A binder for this site on a bacterial ABM domain-containing protein must cover nonpolar side chains on helices and strands while accommodating the charged groups among them. Burying a nonpolar surface is generally favorable, but burying a charge without a partner is costly.

The target sequence is: MTYGCIVSMKTTPGSRDEVVAILLGAADGLPAAGCDAYVVGLADDDDVTIWVTEVWRSKEHHDASLELPEARAAMGKAMPLLTGEFTKQELAIAGGLGL

The starting binder, a nanobody, is: EVQLVESGGGLVQPGGSLTLSCAASGSINDNNVIAWYRQAPGKKRELVAGILDDGTIFYADSVKGRFTISRDNAKNSVYLQMNSLRAEDTAVYYCAVIDLIRTEKTHWGQGTLVTVSS

Folding the sequences together gives this model.
Amino acid sequence: MTYGCIVSMKTTPGSRDEVVAILLGAADGLPAAGCDAYVVGLADDDDVTIWVTEVWRSKEHHDASLELPEARAAMGKAMPLLTGEFTKQELAIAGGLGL
Amino acid sequence: EVQLVESGGGLVQPGGSLTLSCAASGSINDNNVIAWYRQAPGKKRELVAGILDDGTIFYADSVKGRFTISRDNAKNSVYLQMNSLRAEDTAVYYCAVIDLIRTEKTHWGQGTLVTVSS
């Protein structure tokens, strides 16, 4: 089953661009891990919220990717810049343009 | 669902030490990130220290060298050893867990107050 999720996170004030750079810098290995889309967006109604939309070949590919050394390193760098407010909505992907 | 109970807060003099404990009601091995946050009066909540399930540890710059986080999976607990305490460390300290694999929202404890005062 093609798996999707939409994640939100909040940064400390002034840290949003740095967290975006960390997330995008860690994205290079994701295609090989089974990621079909990884889209990092900046909320347009505040200066601290980041939205990430992801599409994966399966939930198992997504879950395994969280164990990757690059993902763990990025998490360790980003977490001090985050407030700890996270949300996630899981999706069964029905299709989409660009997929 | 994980439930978290913090303990070990109290009044301590500057330069003193305190150990905070966070006991979990579910297995903490299933969580990707376990962290201590703090919130001082009138300020936003900020990270203090965190530990990943593979043992990777991170600290806020303001506490590095003074605070030590550890986890004891057998006791289902996480600890924060706080040394060389300063007035700026006065806050309510919260334990938090995030399981990015199974659950997608942060679980917070009730908080424990640390007051550093001469």
């Amino acid at each position: 089953m093609t798996y999707g999720c939409i994640v939100s996170m909040k940064t400390t004030p002034g840290s949003r661009d740095e967290v975006v750079a960390i997330l995008l810098g860690a994205a290079d290995g994701l295609p090989a891990a089974g990621c079909d889309a990884y889209v990092v967006g900046l909320a347009d109604d505040d200066d601290v919220t980041i939205w990430v939309t992801e599409v994966w070949r399966s939930k198992e590919h997504h879950d395994a990717s969280l164990e990757l050394p690059e993902a763990r390193a990025a998490m360790g760098k980003a977490m001090p810049l985050l407030t700890g407010e996270f949300t996630k909505q899981e999706l069964a992907i029905a299709g989409g343009l660009g997929l | 669902e994980v439930q978290l109970v913090e303990s070990g807060g109290g009044l301590v003099q500057p330069g003193g030490s305190l150990t905070l404990s966070c006991a979990a009601s579910g297995s903490i091995n299933d969580n990707n990130v376990i962290a201590w946050y703090r919130q001082a009066p009138g300020k936003k909540r900020e990270l203090v220290a965190g530990i990943l399930d593979d043992g990777t540890i991170f600290y806020a710059d303001s506490v590095k060298g003074r605070f030590t986080i550890s986890r004891d999976n057998a006791k289902n607990s996480v600890y924060l050893q706080m040394n060389s305490l300063r007035a700026e460390d006065t806050a309510v300290y919260y334990c938090a867990v995030i399981d990015l694999i199974r659950t997608e929202k942060t679980h917070w404890g009730q908080g424990t107050l640390v007051t550093v005062s001469s």

Residues are numbered sequentially along each chain, not by an antibody scheme. Every structure, gain, loss and neutral effect described here is computed rather than measured.

Initially, the binder's CDR2 loop meets the target's helical surface from Arg72 to Pro80. CDR3 reaches target Asp63, Met75, Gly84, Phe86 and Lys88, with framework residues contributing nearby. Each mutant is made from, and compared with, the best design so far, called the incumbent.

## Mutant 1: positions 58 and 105

Phe58→Trp with Lys105→Ile moves predicted binding downward. In the incumbent, Phe58 rests against target Gly76, Met79 and Pro80, while Lys105 only grazes target Phe86. The larger indole may crowd the helix, but the mutant cannot be placed reliably enough to confirm this. Neither change is kept.

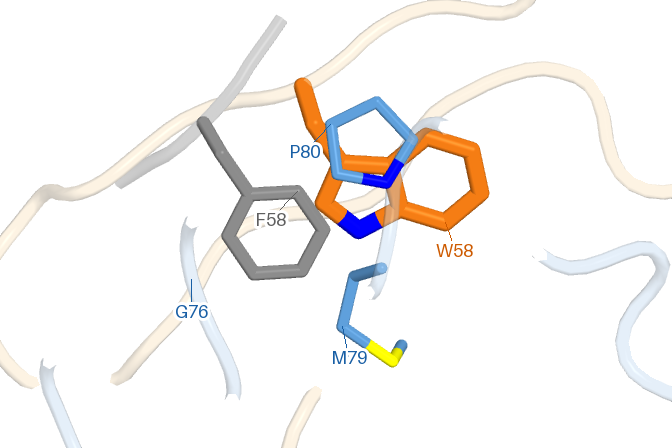
Phe58→Trp beside target Gly76, Met79 and Pro80, with the old side chain gray, the new one orange and target residues blue. These views use one predicted model apiece and draw its polar contacts as dashes; the text goes by what most predictions agree on, which may be fewer bonds.

## Mutant 2: positions 100, 105 and 106

Leu100→Ser, Lys105→Trp and Thr106→Ser yield a binder predicted to grip less firmly than the incumbent, which stays. Binder Leu100 originally covers target Met75, Lys105 is peripheral, and Thr106 hydrogen-bonds to the backbone of target Gly84. Small, polar serine might leave Met75 exposed, although no dependable model of this complex emerges.

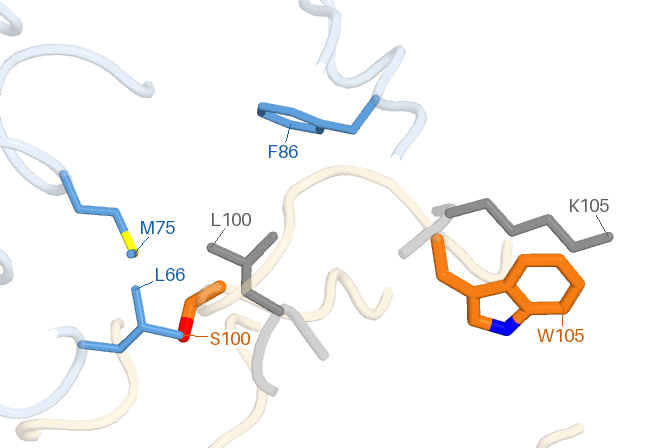
Leu100→Ser and Lys105→Trp, superimposed on the incumbent's pose, near target Leu66, Met75 and Phe86.

## Mutant 3: positions 52 and 104

For Leu52→Gly with Glu104→Met, the computed effect on binding is roughly null. Glycine gives up the leucine's contacts with target Arg72 and Met75, and CDR3 loses interactions with target Asp63 and Lys88. Binder Met104 retains the glutamate's packing against target Lys88 and adds Phe86, which may compensate. The incumbent stands.

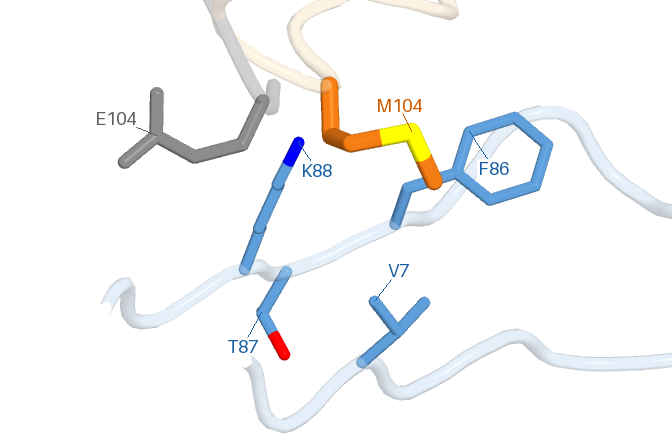
Glu104→Met beside target Val7, Phe86, Thr87 and Lys88.

## Mutant 4: positions 104 and 105

In the mutant carrying Glu104→Arg and Lys105→Ile, predicted binding is about preserved. Arg104 leaves target Lys88, and Ile105 skims target Gly84. As the binder shifts, its Ile98 loses target Phe86, while its Thr103 picks up Phe86 and Lys88. Gains and losses appear to cancel, and the incumbent remains.

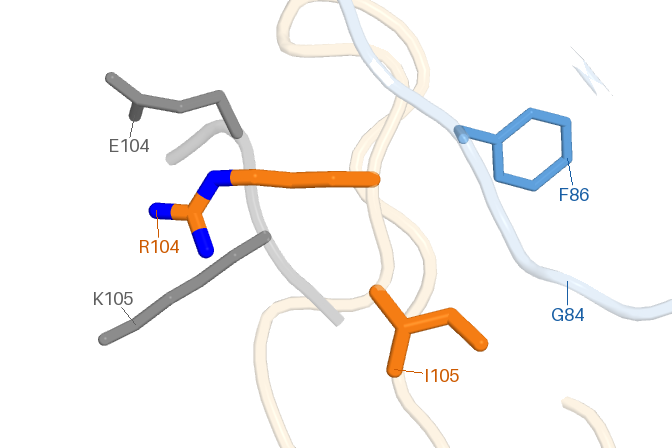
Glu104→Arg and Lys105→Ile near target Gly84 and Phe86, with the old binder superimposed on the new pose.

## Mutant 5: positions 32 and 98

The verdict on Asn32→Arg with Ile98→Lys is that predicted binding is greatly worsened. Binder Asn32 has no stable contact, but Ile98 lies against target Phe86. Lysine would bring charge to that nonpolar ring, and arginine might repel target Arg72. Both ideas are conjecture, since the mutant's placement is uncertain. The pair is discarded.

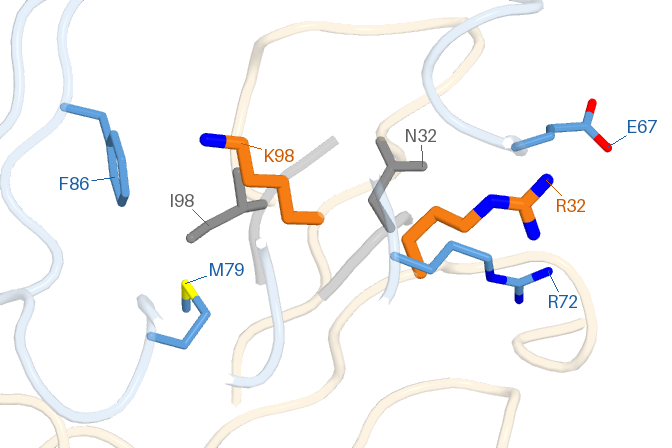
Ile98→Lys and Asn32→Arg with target Glu67, Arg72, Met79 and Phe86.

## Mutant 6: positions 58 and 101

With Phe58→Thr and Ile101→His, the direction of computed binding is downward. Both changes put more polar groups where the incumbent packs, against target Gly76, Met79 and Pro80 for Phe58, and against target Asp63 for Ile101. Without a trustworthy pose, the loss cannot be traced to either, and the incumbent stays.

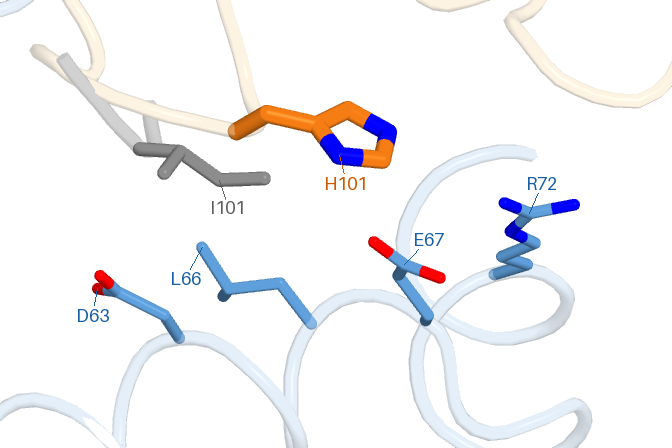
Ile101→His near target Asp63, Leu66, Glu67 and Arg72.

## Mutant 7: positions 104 and 105

Glu104→Asp with Lys105→Ile yields a binder expected to grip about as firmly as the incumbent. The shorter acid no longer reaches target Lys88, and Ile105 brushes target Gly84. In a shifted pose, binder Thr103 replaces Ile98 against target Phe86, and binder Tyr37 leaves target Thr83 and Gly84. The glutamate's contact again seems dispensable. The starting design remains the incumbent.

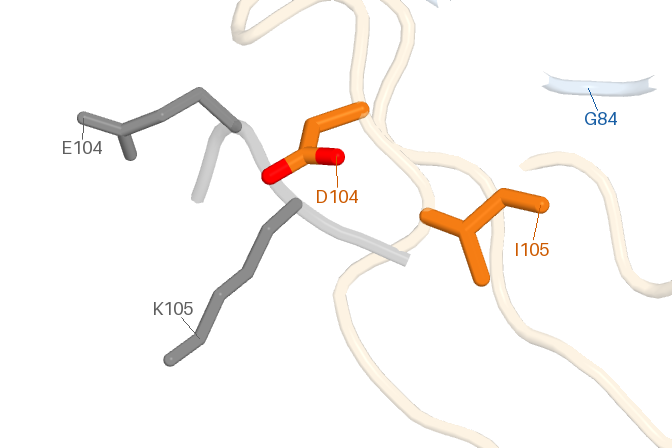
Glu104→Asp and Lys105→Ile near target Gly84, with the old binder superimposed on the new pose.

## Mutant 8: positions 103 and 105

The predicted effect of Thr103→Phe with Lys105→Ile on binding is strongly favorable. Whereas Thr103 has no steady partner in the incumbent, Phe103 nestles against target Val7, Met9, Phe86 and Lys88. Ile105 settles on target Gly84. The binder shifts, gaining a hydrogen bond from its Asn31 to target Arg72 while giving up one to Lys88 and its packing at target Pro80 and Thr83.

A phenyl ring plausibly suits this largely nonpolar patch of the strands. Lys105→Ile brings no gain in earlier combinations, which points toward Phe103, though neither change is tested alone. This mutant becomes the incumbent.

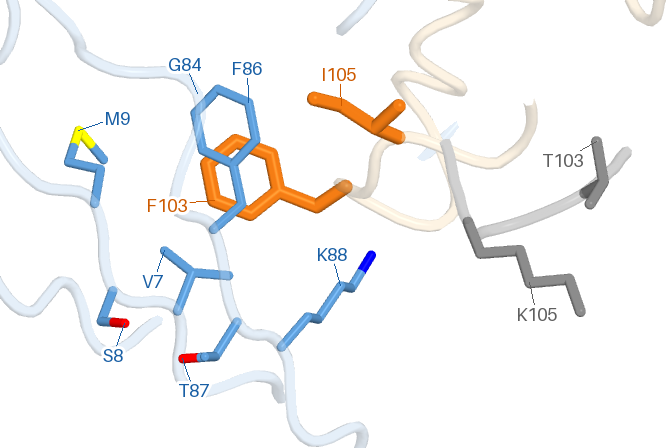
Thr103→Phe and Lys105→Ile with target Val7, Met9, Gly84, Phe86 and Lys88, the old binder superimposed on the new pose.

## Mutant 9: positions 53 and 100

With Asp53→Ser and Leu100→Ile, modelled binding is sharply diminished. The incumbent's Asp53 forms a salt bridge with target Arg72, and its Leu100 covers target Met75. Serine removes the charge, and β-branched isoleucine may fit differently, but no reliable structure distinguishes these explanations. Both changes are dropped.

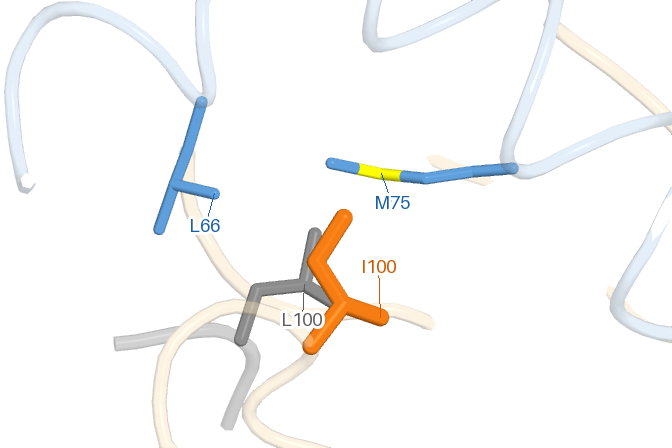
Leu100→Ile, superimposed on the incumbent's pose, near target Leu66 and Met75.

## Mutant 10: positions 54 and 103

For Asp54→Glu with Phe103→Tyr, the computed verdict is much worsened binding. Binder Asp54 pairs with target Arg72, a geometry that an extra methylene could upset. Tyrosine adds a hydroxyl to the ring lying against target Val7, Met9 and Phe86, where it may lack a hydrogen-bond partner. The mutant's pose is unresolved, so either could be responsible. The incumbent holds.

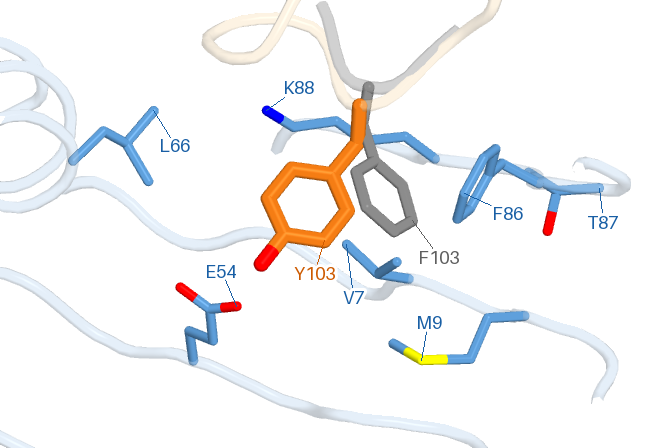
Phe103→Tyr among target Val7, Met9, Glu54, Leu66, Phe86 and Lys88.

## Mutant 11: positions 34, 57 and 58

Ile34→Met, Ile57→Leu and Phe58→Ala together move predicted binding upward. Binder position 34 stays out of contact, and Leu57 now just reaches target Gly76. Despite its size, Ala58 retains the ring's target partners, Gly76, Met79 and Pro80. Binder Val33 and Leu47 also gain target Met79, and Leu47 regains Pro80.

A methyl group may let neighboring residues approach the helix more closely, without the bulk of tryptophan or the polarity of threonine. The effects are not separated, and all three changes enter the new incumbent.

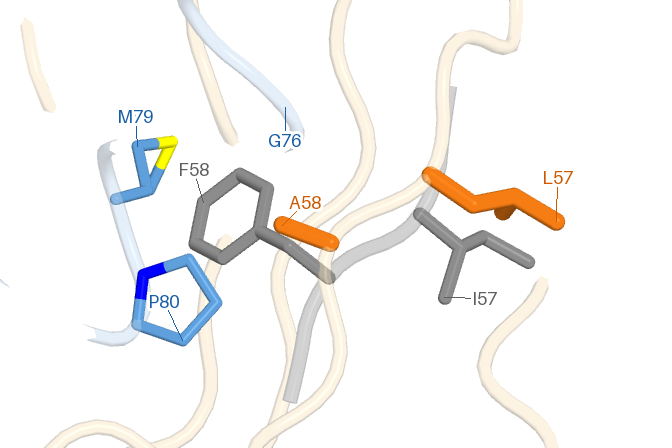
Phe58→Ala and Ile57→Leu beside target Gly76, Met79 and Pro80.

## Mutant 12: positions 31 and 54

Asn31→Tyr with Asp54→Gln yields a binder predicted to grip far less firmly. In the incumbent, Asn31 hydrogen-bonds to target Glu67 and Arg72, and Asp54 forms a salt bridge with that arginine. The mutant sits differently, with Tyr31 on target Met79 and Gln54 on target Pro80. The original polar network may therefore help orient the binder, and it is retained.

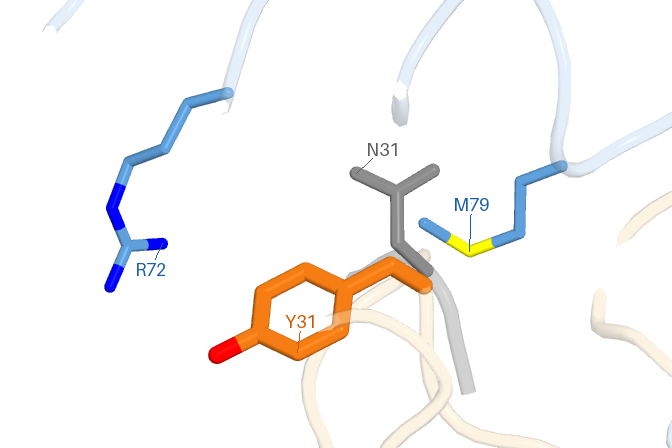
Asn31→Tyr with target Arg72 and Met79, the old binder superimposed on the new pose.

## Mutant 13: positions 59 and 104

Tyr59→Lys with Glu104→Tyr has a strongly unfavorable effect on computed binding. Before and after, these positions make only glancing contact with target Pro80 and Phe86, respectively. Elsewhere, binder Ile101 loses target Asp63 and Ile105 loses target Gly84, while Ile98 gains target Met79. These differences do not clearly explain so large a decline. The incumbent is unchanged.

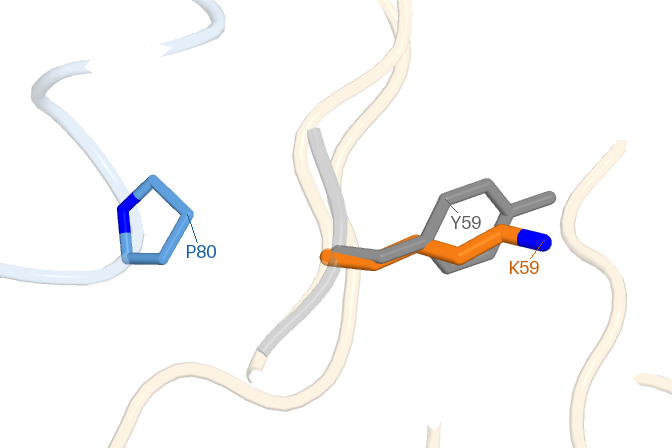
Tyr59→Lys near target Pro80.

## Mutant 14: positions 52 and 104

In the mutant with Leu52→Gln and Glu104→Leu, predicted binding is diminished. Gln52 keeps the leucine's packing against target Arg72 and Met75 and adds hydrogen bonds to the arginine's side chain and backbone. Position 104 still only grazes target Phe86. New hydrogen bonds may not repay the cost of stripping water from an amide, though Leu104 could also contribute. Neither change is kept.

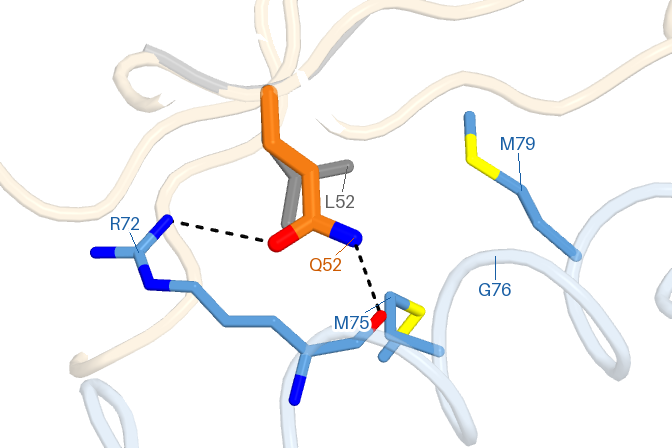
Leu52→Gln beside target Arg72, Met75, Gly76 and Met79.

## Mutant 15: positions 59 and 102

The verdict on Tyr59→His with Arg102→Tyr is that modelled binding is greatly worsened. Binder position 59 remains at the edge of target Pro80, and Tyr102 brushes target Glu90 as well as the arginine's former neighbor, Lys88. Such faint contacts leave the result unexplained. Mutant 13 also replaces Tyr59, suggesting a possible structural role for it. The incumbent stays.

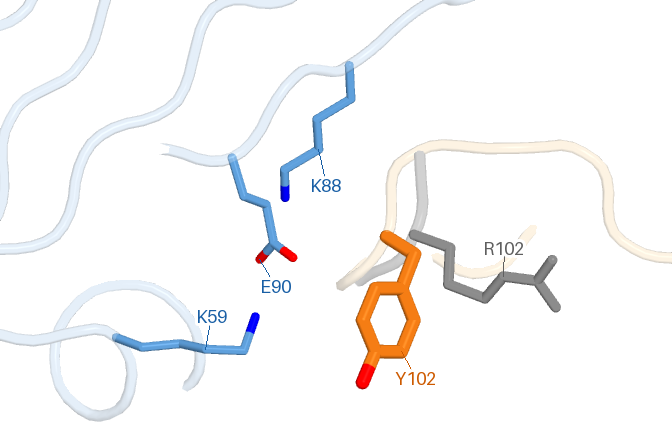
Arg102→Tyr near target Lys59, Lys88 and Glu90.

## Mutant 16: positions 29 and 52

Asn29→Gly with Leu52→Phe sends predicted binding upward. Binder position 29 has no lasting contact in either form. Phe52 keeps target Arg72 and Met75 and extends across Gly76 and Met79, while binder Thr56 joins in against Arg72. Broader nonpolar coverage of the helix is a plausible cause, although glycine might also help by altering CDR1. Both changes are carried forward.

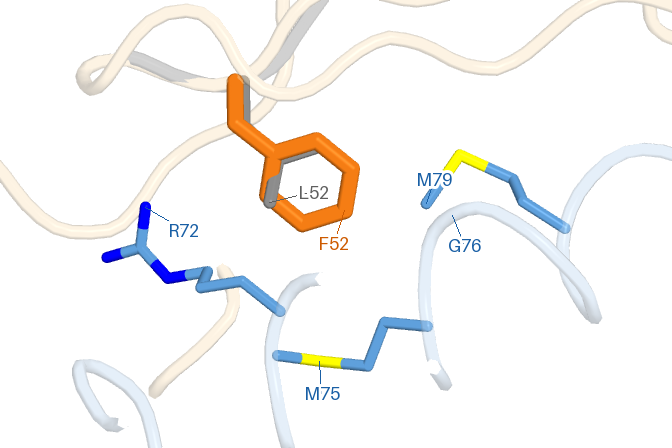
Leu52→Phe beside target Arg72, Met75, Gly76 and Met79.

## The resulting design

Mutant 16 is the best design overall, with predicted binding far better than that of the start and a confidently modelled interface. It carries Asn29→Gly, Ile34→Met, Leu52→Phe, Ile57→Leu, Phe58→Ala, Thr103→Phe and Lys105→Ile.

Its sequence is: EVQLVESGGGLVQPGGSLTLSCAASGSIGDNNVMAWYRQAPGKKRELVAGIFDDGTLAYADSVKGRFTISRDNAKNSVYLQMNSLRAEDTAVYYCAVIDLIRFEITHWGQGTLVTVSS

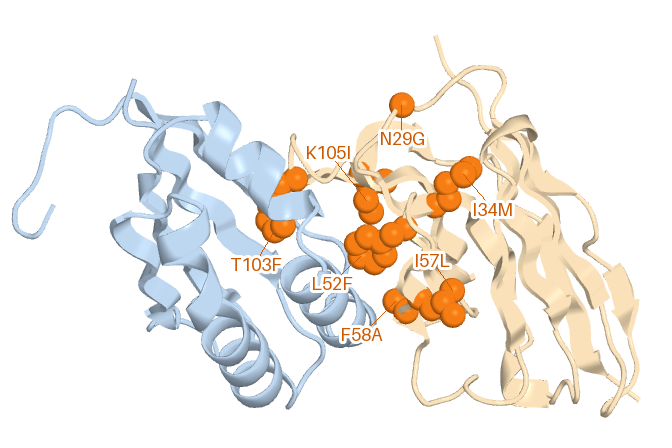
The whole final complex, with the target pale blue, the binder pale orange and side chains that differ from the start shown as orange spheres.

The predictions favor nonpolar coverage of both the strands and the helical surface. On the strands, binder Phe103 covers target Val7, Met9, Phe86 and Lys88, with Ile105 on nearby target Gly84. On the helix, they favor an aromatic ring at binder position 52 together with a small side chain at 58. Binder Val33, Leu47 and Leu100 complete the packing around target Met75, Met79 and Pro80, and Ile101 reaches target Asp63 and Lys88.

They also favor short polar partners for target Arg72: aspartates at binder positions 53 and 54, and an asparagine at 31 that bridges to target Glu67.

Because the changes come in groups, the cautions are provisional. The predictions favor designs that leave this polar network and binder Tyr59 intact, and that avoid charge at binder position 98, a hydroxyl on the ring at 103, tryptophan at 58, and polar replacements at the packing positions 52, 58, 100 and 101.